# Side-chain replacements in a nanobody against a bacterial gamma carbonic anhydrase family protein

The site on this bacterial gamma carbonic anhydrase family protein is largely polar. Its helical surface mixes glutamate, glutamine, arginine and histidine with a little nonpolar side-chain area, and loops border it. A binder must pack against this surface while compensating the polar groups it takes out of water.

Target: MILAPYISSKPELIDPSTIFVAEGAVIRGYVILHPYVNIWFNAVIRGDCDRIEIGPGTNIQDGAVLHTDPEFPLSIGSNVTVGHQATLHGCQVGDECIIGMGACILNGAKIGKNSIIGAHALIPEGREIPPKSLVVGVPGKVVRQLGESDIERIRQNAAHYVEYAQLYKQRTQSSEDTVTASRNIPDNA

Starting nanobody: QVQLQESGGGLVQAGGSLRLSCAASGNTDNIFRTGWYRQAPGKEREFVAGILRVGYILYADSVKGRFTISRDNAKNTVYLQMNSLKPEDTAVYYCAVLAFDPSDPPSYDTYWGQGTQVTVSS

A model of the two together, with the target as the first chain:
């Protein structure tokens, strides 16, 4: 077993002109970012132990931490919201989910599509959450099934972040904001 | 103040196609999202497809691969091409736009069309 075999790998950005990486974010290793992914301030995405793949239109909010262990890759589907300071470690998240701020999802856990993981919830190793679940607490407990109106709110939140990312991208390129420019943007972005 | 003109609904056989149009007029400069929604009798209104100003496109799972959203910026018009129609697609289809309030940029307003009936016979 090779510990951290991807230390020298470079992130791959698919359609880089659509992707936003905010000031202070750190992206290293075997990481694949799909179109319209937006990574917010001080997020850490480190795919040195195994692959991290983030689907189209997904937002990774301020201070979130995404990491892996050998044989525990991290995959996140399309139009997912990963809330502020959430920790996702070697897990699988289906399309159109919200991962609440400060939530913690451990190795081998699987979050079914169209689910909401509540703020600060803990999803233990190997736990499988059915689609359309609302999960709260430590350890996480499914407390109800989500309906179409909930799923629409998940979609709208992800769409909102795509728009906000594009506004920040435009403002960061403006001469008005050149004094505050960050140098923590990845080389291949 | 955005005004929406929908067209293209009607009666069609299962397996057939229709193309819906949503023409926007008025203060269109602040529109950041245009979408199609539908409501069948006795059901909640549901999202069908959306297109963001930046070009990102979203579809509901139930229509992926069958419906295509597109736009013509010169005409301020968004289209929904509906192929391989099924009886469960029968609904009133609404166009909606979300536009930022320029006097209060975090705020936005939603403008809805009157709806157009789509009926798919088996």
């Amino acid at each position: 077993m090779i510990l951290a075999p991807y230390i020298s790998s470079k992130p791959e950005l698919i359609d880089p002109s659509t992707i936003f990486v905010a000031e202070g974010a750190v992206i290293r290793g075997y990481v694949i970012l799909h179109p319209y992914v937006n990574i917010w301030f001080n997020a850490v995405i480190r795919g040195d132990c195994d692959r991290i793949e983030i689907g189209p239109g997904t937002n990774i909010q301020d201070g979130a931490v995404l990491h892996t262990d050998p044989e525990f890759p991290l995959s996140i589907g399309s139009n997912v919201t990963v809330g502020h300071q959430a920790t996702l470690h070697g897990c699988q998240v289906g399309d159109e989910c919200i991962i609440g701020m400060g939530a913690c999802i451990l190795n081998g856990a699987k979050i079914g599509k169209n689910s909401i993981i509540g703020a600060h919830a803990l999803i233990p190793e190997g736990r499988e959450i059915p689609p359309k679940s609302l999960v709260v607490g430590v350890p996480g407990k499914v407390v109800r099934q989500l309906g179409e109106s909930d799923i629409e709110r998940i979609r709208q939140n992800a769409a909102h972040y795509v728009e906000y990312a594009q506004l920040y991208k435009q403002r960061t390129q403006s001469s008005e904001d050149t004094v505050t420019a960050s140098r923590n943007i990845p080389d291949n972005a | 103040q955005v005004q929406l003109q929908e067209s293209g609904g009607g009666l069609v056989q299962a397996g057939g196609s229709l193309r819906l149009s949503c023409a926007a007029s008025g203060n269109t400069d602040n529109i950041f999202r245009t979408g199609w929604y539908r409501q069948a009798p006795g059901k909640e209104r549901e999202f069908v497809a959306g297109i963001l100003r930046v070009g990102y496109i979203l579809y509901a799972d139930s229509v992926k691969g069958r419906f295509t959203i597109s736009r013509d910026n010169a005409k301020n018009t968004v289209y929904l091409q509906m192929n391989s129609l099924k009886p469960e697609d029968t609904a009133v289809y609404y166009c909606a736009v979300l536009a930022f309030d320029p006097s209060d940029p975090p705020s936005y307003d939603t403008y809805w069309g009157q709806g157009t009936q789509v009926t798919v016979s088996s």

Residues are numbered sequentially along each chain, not by an antibody convention. Nothing here is measured: both the structures and the effects on binding are computational predictions. Each variant is built on the baseline, the best design up to that point.

## 1. V54D

Binder Val54, in CDR2, packs against target Tyr36 and Gln166, and its backbone hydrogen-bonds to Tyr36. The predicted effect of V54D is to weaken binding greatly. No reliable pose emerges, so any explanation is tentative, but aspartate lacks valine's β-branched shape and nonpolar surface.

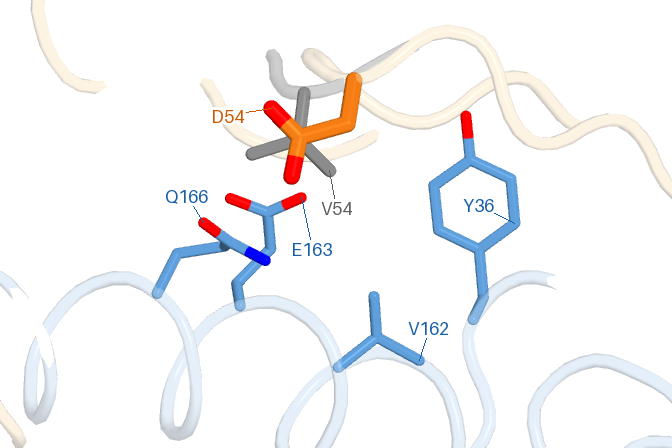
V54D near target Tyr36, Val162, Glu163 and Gln166, with the old side chain gray, the new one orange and target residues blue. Each close-up shows one of several predicted models, with close polar atoms joined by dashes; the text goes by what most predictions agree on, which may be fewer bonds.

## 2. Y56R

Binder Tyr56, in CDR2, lies against target Tyr36, Pro56, Gly57, Asn79 and Val162, and hydrogen-bonds to Asn79 and the Pro56 backbone. Against the target, the Y56R variant is predicted to perform far worse than the baseline. Arginine keeps the hydrogen bonds but packs only on Tyr36 and Pro56. The ring's broad fit therefore seems important, and contacts gained elsewhere do not compensate.

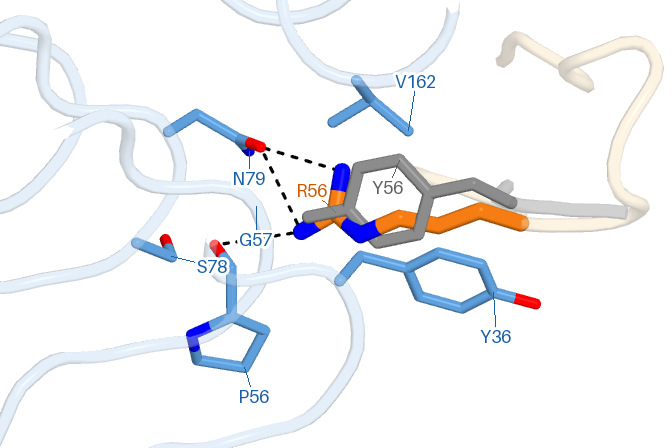
Y56R with target Tyr36, Pro56, Gly57, Ser78, Asn79 and Val162.

## 3. V54N

V54N puts a neutral amide in place of the binder valine that rests on target Tyr36 and Gln166. Of the two designs, the baseline is by far the better predicted binder. Again the pose is uncertain. Since asparagine resembles aspartate but is uncharged, charge alone is unlikely to explain either loss.

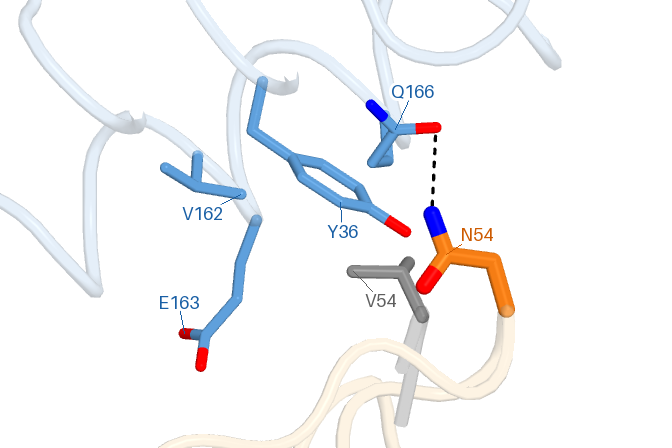
V54N beside target Tyr36, Val162, Glu163 and Gln166.

## 4. L58I

Binder Leu58, in CDR2, only grazes target Asn79 and Ala159. What L58I does to predicted binding is strengthen it, and this variant becomes the baseline. Isoleucine is just as peripheral, brushing target Asn79 and Glu96, so the contacts do not explain the gain. Its β-branching may favor the local backbone conformation.

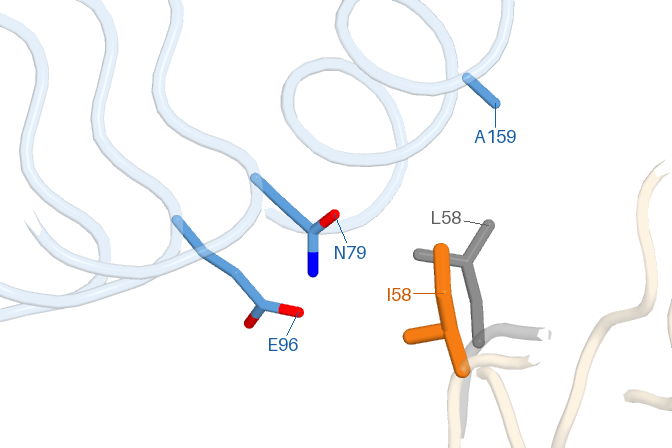
L58I with target Asn79, Glu96 and Ala159.

## 5. Y56I

Y56I substitutes an aliphatic side chain for the binder tyrosine that spans target Tyr36, Pro56, Gly57, Asn79 and Val162. The variant is predicted to perform worse than the baseline. Isoleucine reaches only Tyr36 and cannot make the hydroxyl's hydrogen bonds. CDR3 gains packing on target Gln156, His160 and Tyr164, apparently too little to offset this.

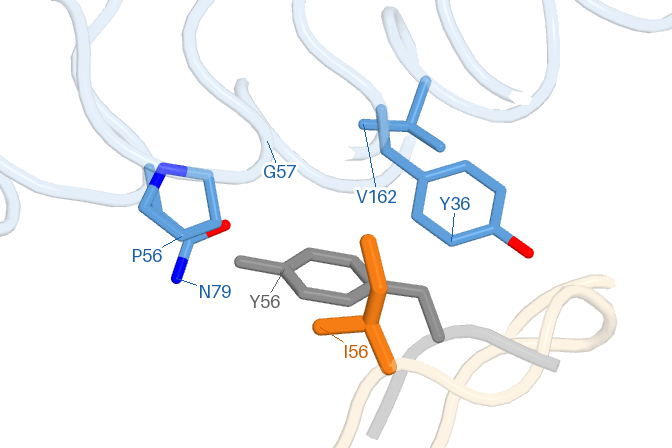
Y56I among target Tyr36, Pro56, Gly57, Asn79 and Val162.

## 6. L52N

Binder Leu52, in CDR2, covers Ala159, Val162 and Glu163 on the target helix. Between the baseline and the L52N variant, the prediction strongly favors the baseline. The variant has no dependable pose. A polar amide is probably a poor cover for the methyl groups of alanine and valine.

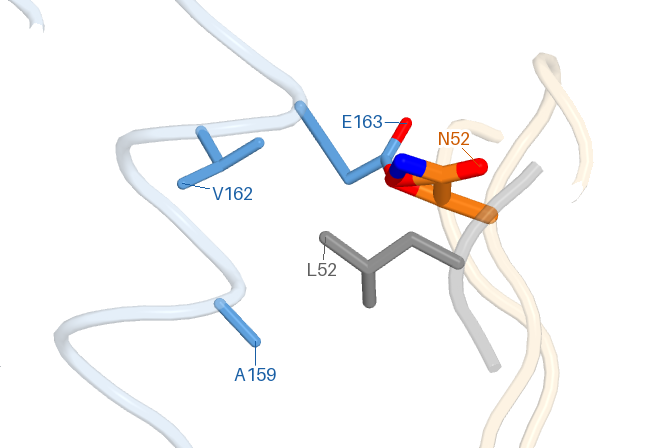
L52N facing target Ala159, Val162 and Glu163.

## 7. R33K

Binder Arg33, in CDR1, forms a salt bridge with target Glu152 in the current baseline. R33K leaves predicted binding about as it is and is not adopted. Lysine gives up the bridge and packs on target Ala159, suggesting that this ion pair is replaceable.

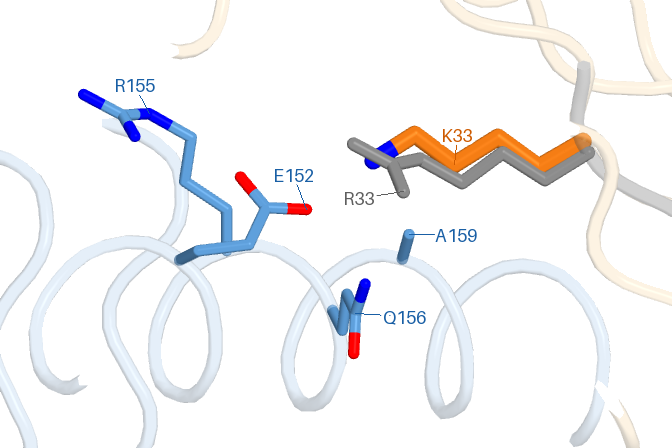
R33K with target Glu152, Arg155, Gln156 and Ala159.

## 8. Y56V

Y56V shortens the binder side chain that packs across the target loops and hydrogen-bonds to Pro56 and Asn79. Against the target, this variant is expected to perform far worse than the baseline. Like isoleucine, valine touches only Tyr36, with the same extra CDR3 packing. Its smaller surface may account for the larger loss.

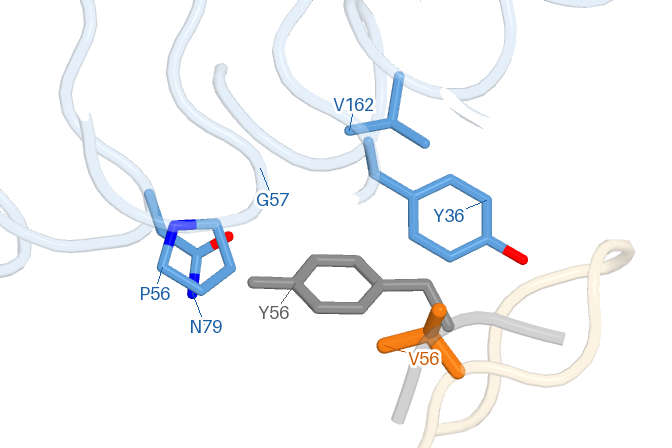
Y56V among target Tyr36, Pro56, Gly57, Asn79 and Val162.

## 9. Y56D

Y56D places a carboxylate where the binder's ring meets target Tyr36, Pro56, Gly57, Asn79 and Val162. Of the two, the baseline is much the better binder in the prediction. The variant cannot be placed with confidence. Aspartate presumably lacks the reach and flat surface that tyrosine supplies.

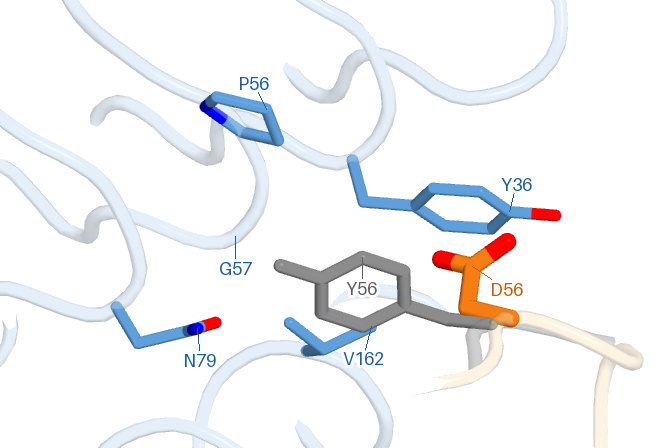
Y56D, laid onto the baseline pose, with target Tyr36, Pro56, Gly57, Asn79 and Val162.

## 10. V54T

In the current baseline, binder Val54 packs on target Tyr36, Glu163 and Gln166, with backbone hydrogen bonds to Tyr36 and Glu163. V54T has essentially no effect on predicted binding, and valine stays. Threonine loses Tyr36, keeps the other contacts and adds a side-chain hydrogen bond to Glu163, while CDR3 gains some packing. Polarity thus seems acceptable here when the β-branched shape is preserved.

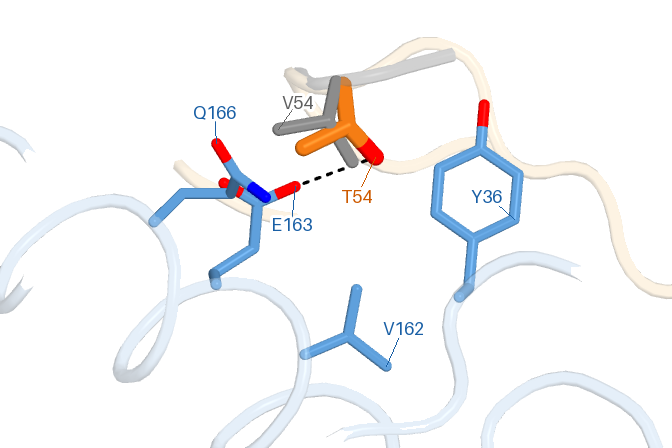
V54T beside target Tyr36, Val162, Glu163 and Gln166.

## 11. F100L

Binder Phe100, in CDR3, rests against target Glu163. The F100L variant is predicted to perform on par with the baseline and is not retained. Leucine makes no persistent target contact, while binder Arg33 switches its salt bridge from Glu152 to Glu163 and hydrogen-bonds to the Gln156 backbone. Either the ring contributes little or this rearrangement offsets its loss.

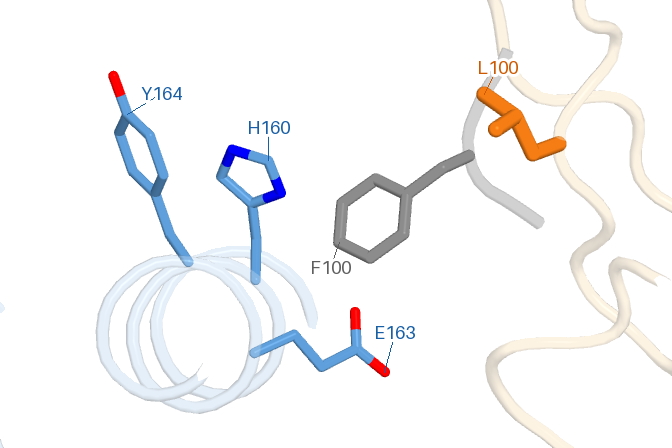
F100L near target His160, Glu163 and Tyr164.

## 12. T110Q

Binder Thr110, in CDR3, has no lasting contact with the target. Of the baseline and the T110Q variant, the better predicted binder is the variant, which becomes the new baseline. Glutamine hydrogen-bonds to target Gln156, and binder Leu98 now packs on the same residue. The longer side chain probably bridges a gap that threonine cannot.

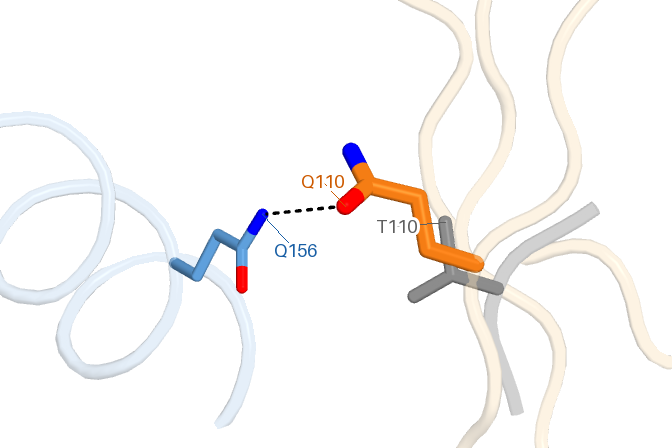
T110Q with target Gln156.

## 13. L52M

L52M exchanges the binder leucine over target Ala159, Val162 and Glu163 for an unbranched nonpolar side chain. Predicted binding is about unchanged, so leucine remains. Methionine covers the same residues, although binder Arg53 and Val54 lose their contacts with Glu163. A flexible chain of similar size appears sufficient for this patch.

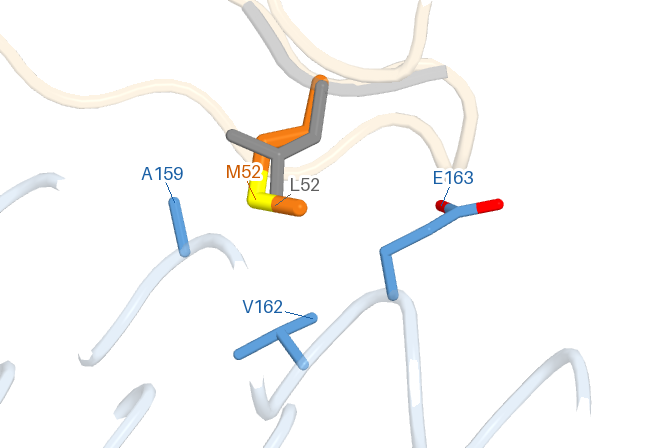
L52M facing target Ala159, Val162 and Glu163.

## 14. V54Y

V54Y introduces an aromatic ring where the binder's valine meets target Tyr36, Glu163 and Gln166. The variant is predicted to perform far worse than the baseline. Tyrosine gains a hydrogen bond to target Gln170 but loses the packing on Tyr36 and the backbone bond to Glu163. Its bulk may keep CDR2 from seating as it does with valine or threonine.

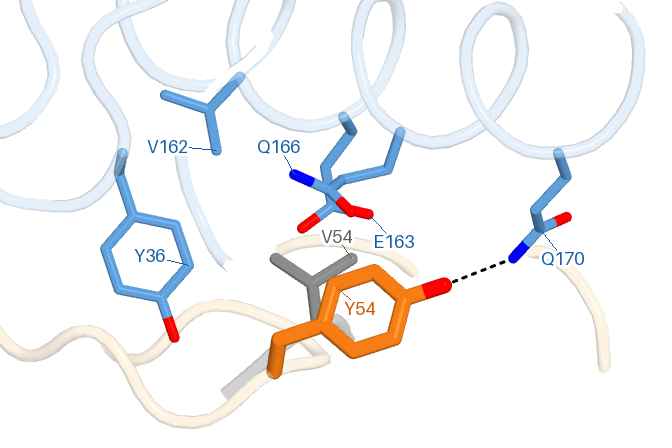
V54Y with target Tyr36, Val162, Glu163, Gln166 and Gln170.

## 15. G55L

Binder Gly55, in CDR2, makes only glancing contact with target Tyr36. Neither the baseline nor the G55L variant is clearly the better predicted binder, and glycine is kept. Leucine likewise only skims Tyr36, so its added surface seems to go unused. The bond from binder Gln110 to target Gln156 disappears without evident cost, which cautions against crediting that bond alone for the T110Q gain.

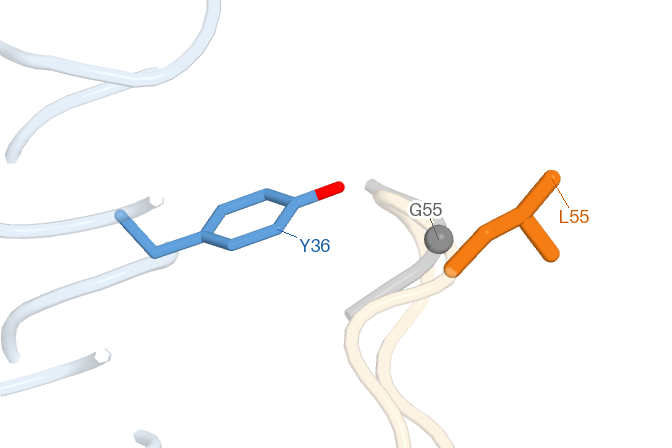
G55L next to target Tyr36.

## 16. L52F

L52F sets a ring in place of the binder leucine that contacts target Ala159, Val162 and Glu163. Its predicted effect is to weaken binding sharply. Phenylalanine still packs on Ala159 and Val162 but loses Glu163. Hydrophobicity alone appears insufficient, and a rigid ring probably fits the helix less well than leucine or methionine.

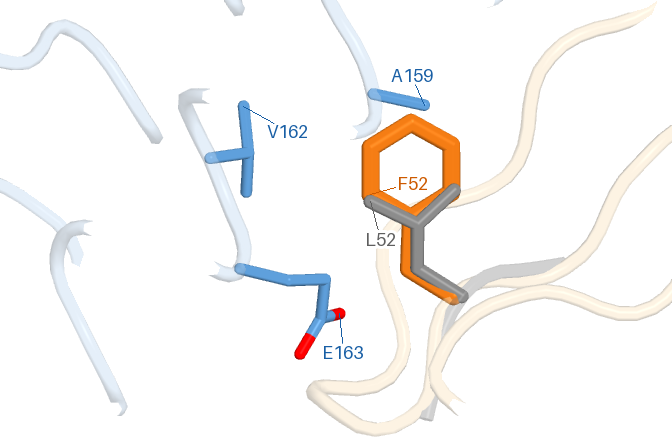
L52F facing target Ala159, Val162 and Glu163.

## 17. F32M

Binder Phe32, in CDR1, packs on target His160 and Glu163. The F32M variant is expected to perform about as well as the baseline and is not carried forward. Methionine just brushes Glu163, and CDR2 loses some contact with Tyr36 and Glu163. Binder Arg33 leaves target Glu152 for Gln156, Ala159 and Glu163, which may compensate.

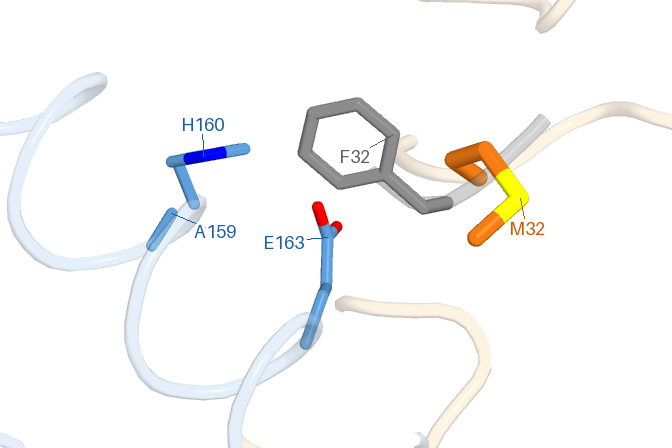
F32M near target Ala159, His160 and Glu163.

## 18. P106G

Binder Pro106, in CDR3, hydrogen-bonds through its backbone to target His160. Of the two designs, the P106G variant is the better predicted binder, and it becomes the baseline. Glycine only lightly touches His160 and Tyr164, but binder Pro105 takes over the backbone bond and packs on Tyr164. Glycine's flexibility plausibly lets the loop settle onto the helix, outweighing the loss of the backbone bond from binder Val54 to target Tyr36.

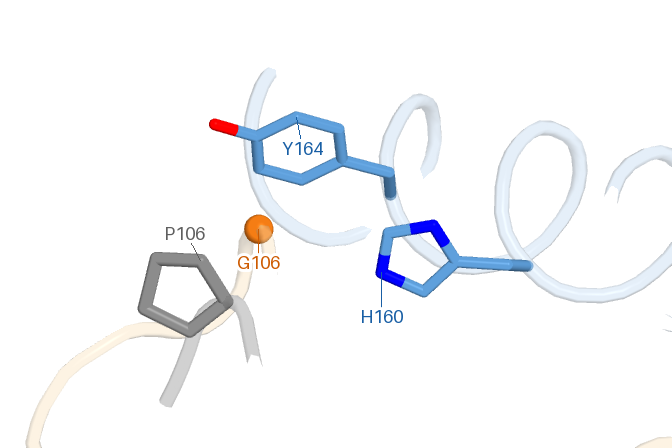
P106G with target His160 and Tyr164.

## The best design and what the target wants

The best design carries L58I + T110Q + P106G. It is predicted to bind far better than the starting nanobody, with a confidently modelled interface.

Final nanobody: QVQLQESGGGLVQAGGSLRLSCAASGNTDNIFRTGWYRQAPGKEREFVAGILRVGYIIYADSVKGRFTISRDNAKNTVYLQMNSLKPEDTAVYYCAVLAFDPSDPGSYDQYWGQGTQVTVSS

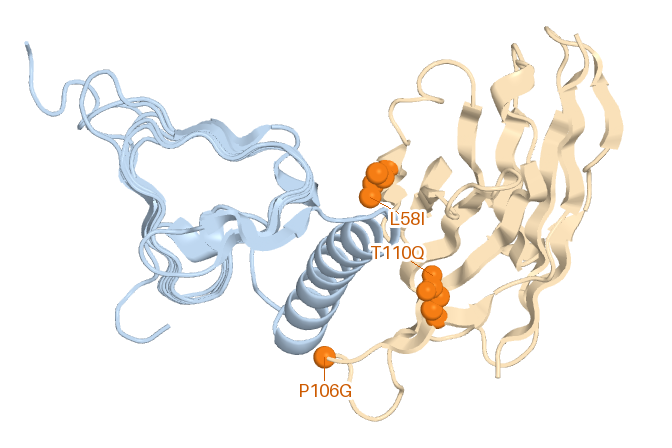
The final complex, with the target pale blue, the binder pale orange and the side chains that differ from the start as orange spheres.

The predictions place the strictest demands on the binder's CDR2. They favor tyrosine at position 56, combining broad packing on the target loops with hydrogen bonds to Asn79 and the Pro56 backbone. Position 52 suits leucine or methionine over target Ala159 and Val162. Position 54 suits a small β-branched residue, valine or threonine, beside target Glu163 and Gln166.

Around this core, the predictions favor isoleucine at binder position 58, glutamine at 110 within reach of target Gln156, and glycine at 106, with Pro105 meeting target His160 and Tyr164. Binder positions 32, 33, 55 and 100 each tolerate the one replacement tested. Framework contacts, including binder Tyr37 with target Glu152, Phe47 with target Arg155 and Asp61 with target Lys113, persist but are untested.

The predictions disfavor aspartate, asparagine or tyrosine at binder position 54, asparagine or phenylalanine at 52, and every tested substitute for Tyr56. At these positions, a close fit in shape appears to count for more than added bulk or an extra hydrogen bond.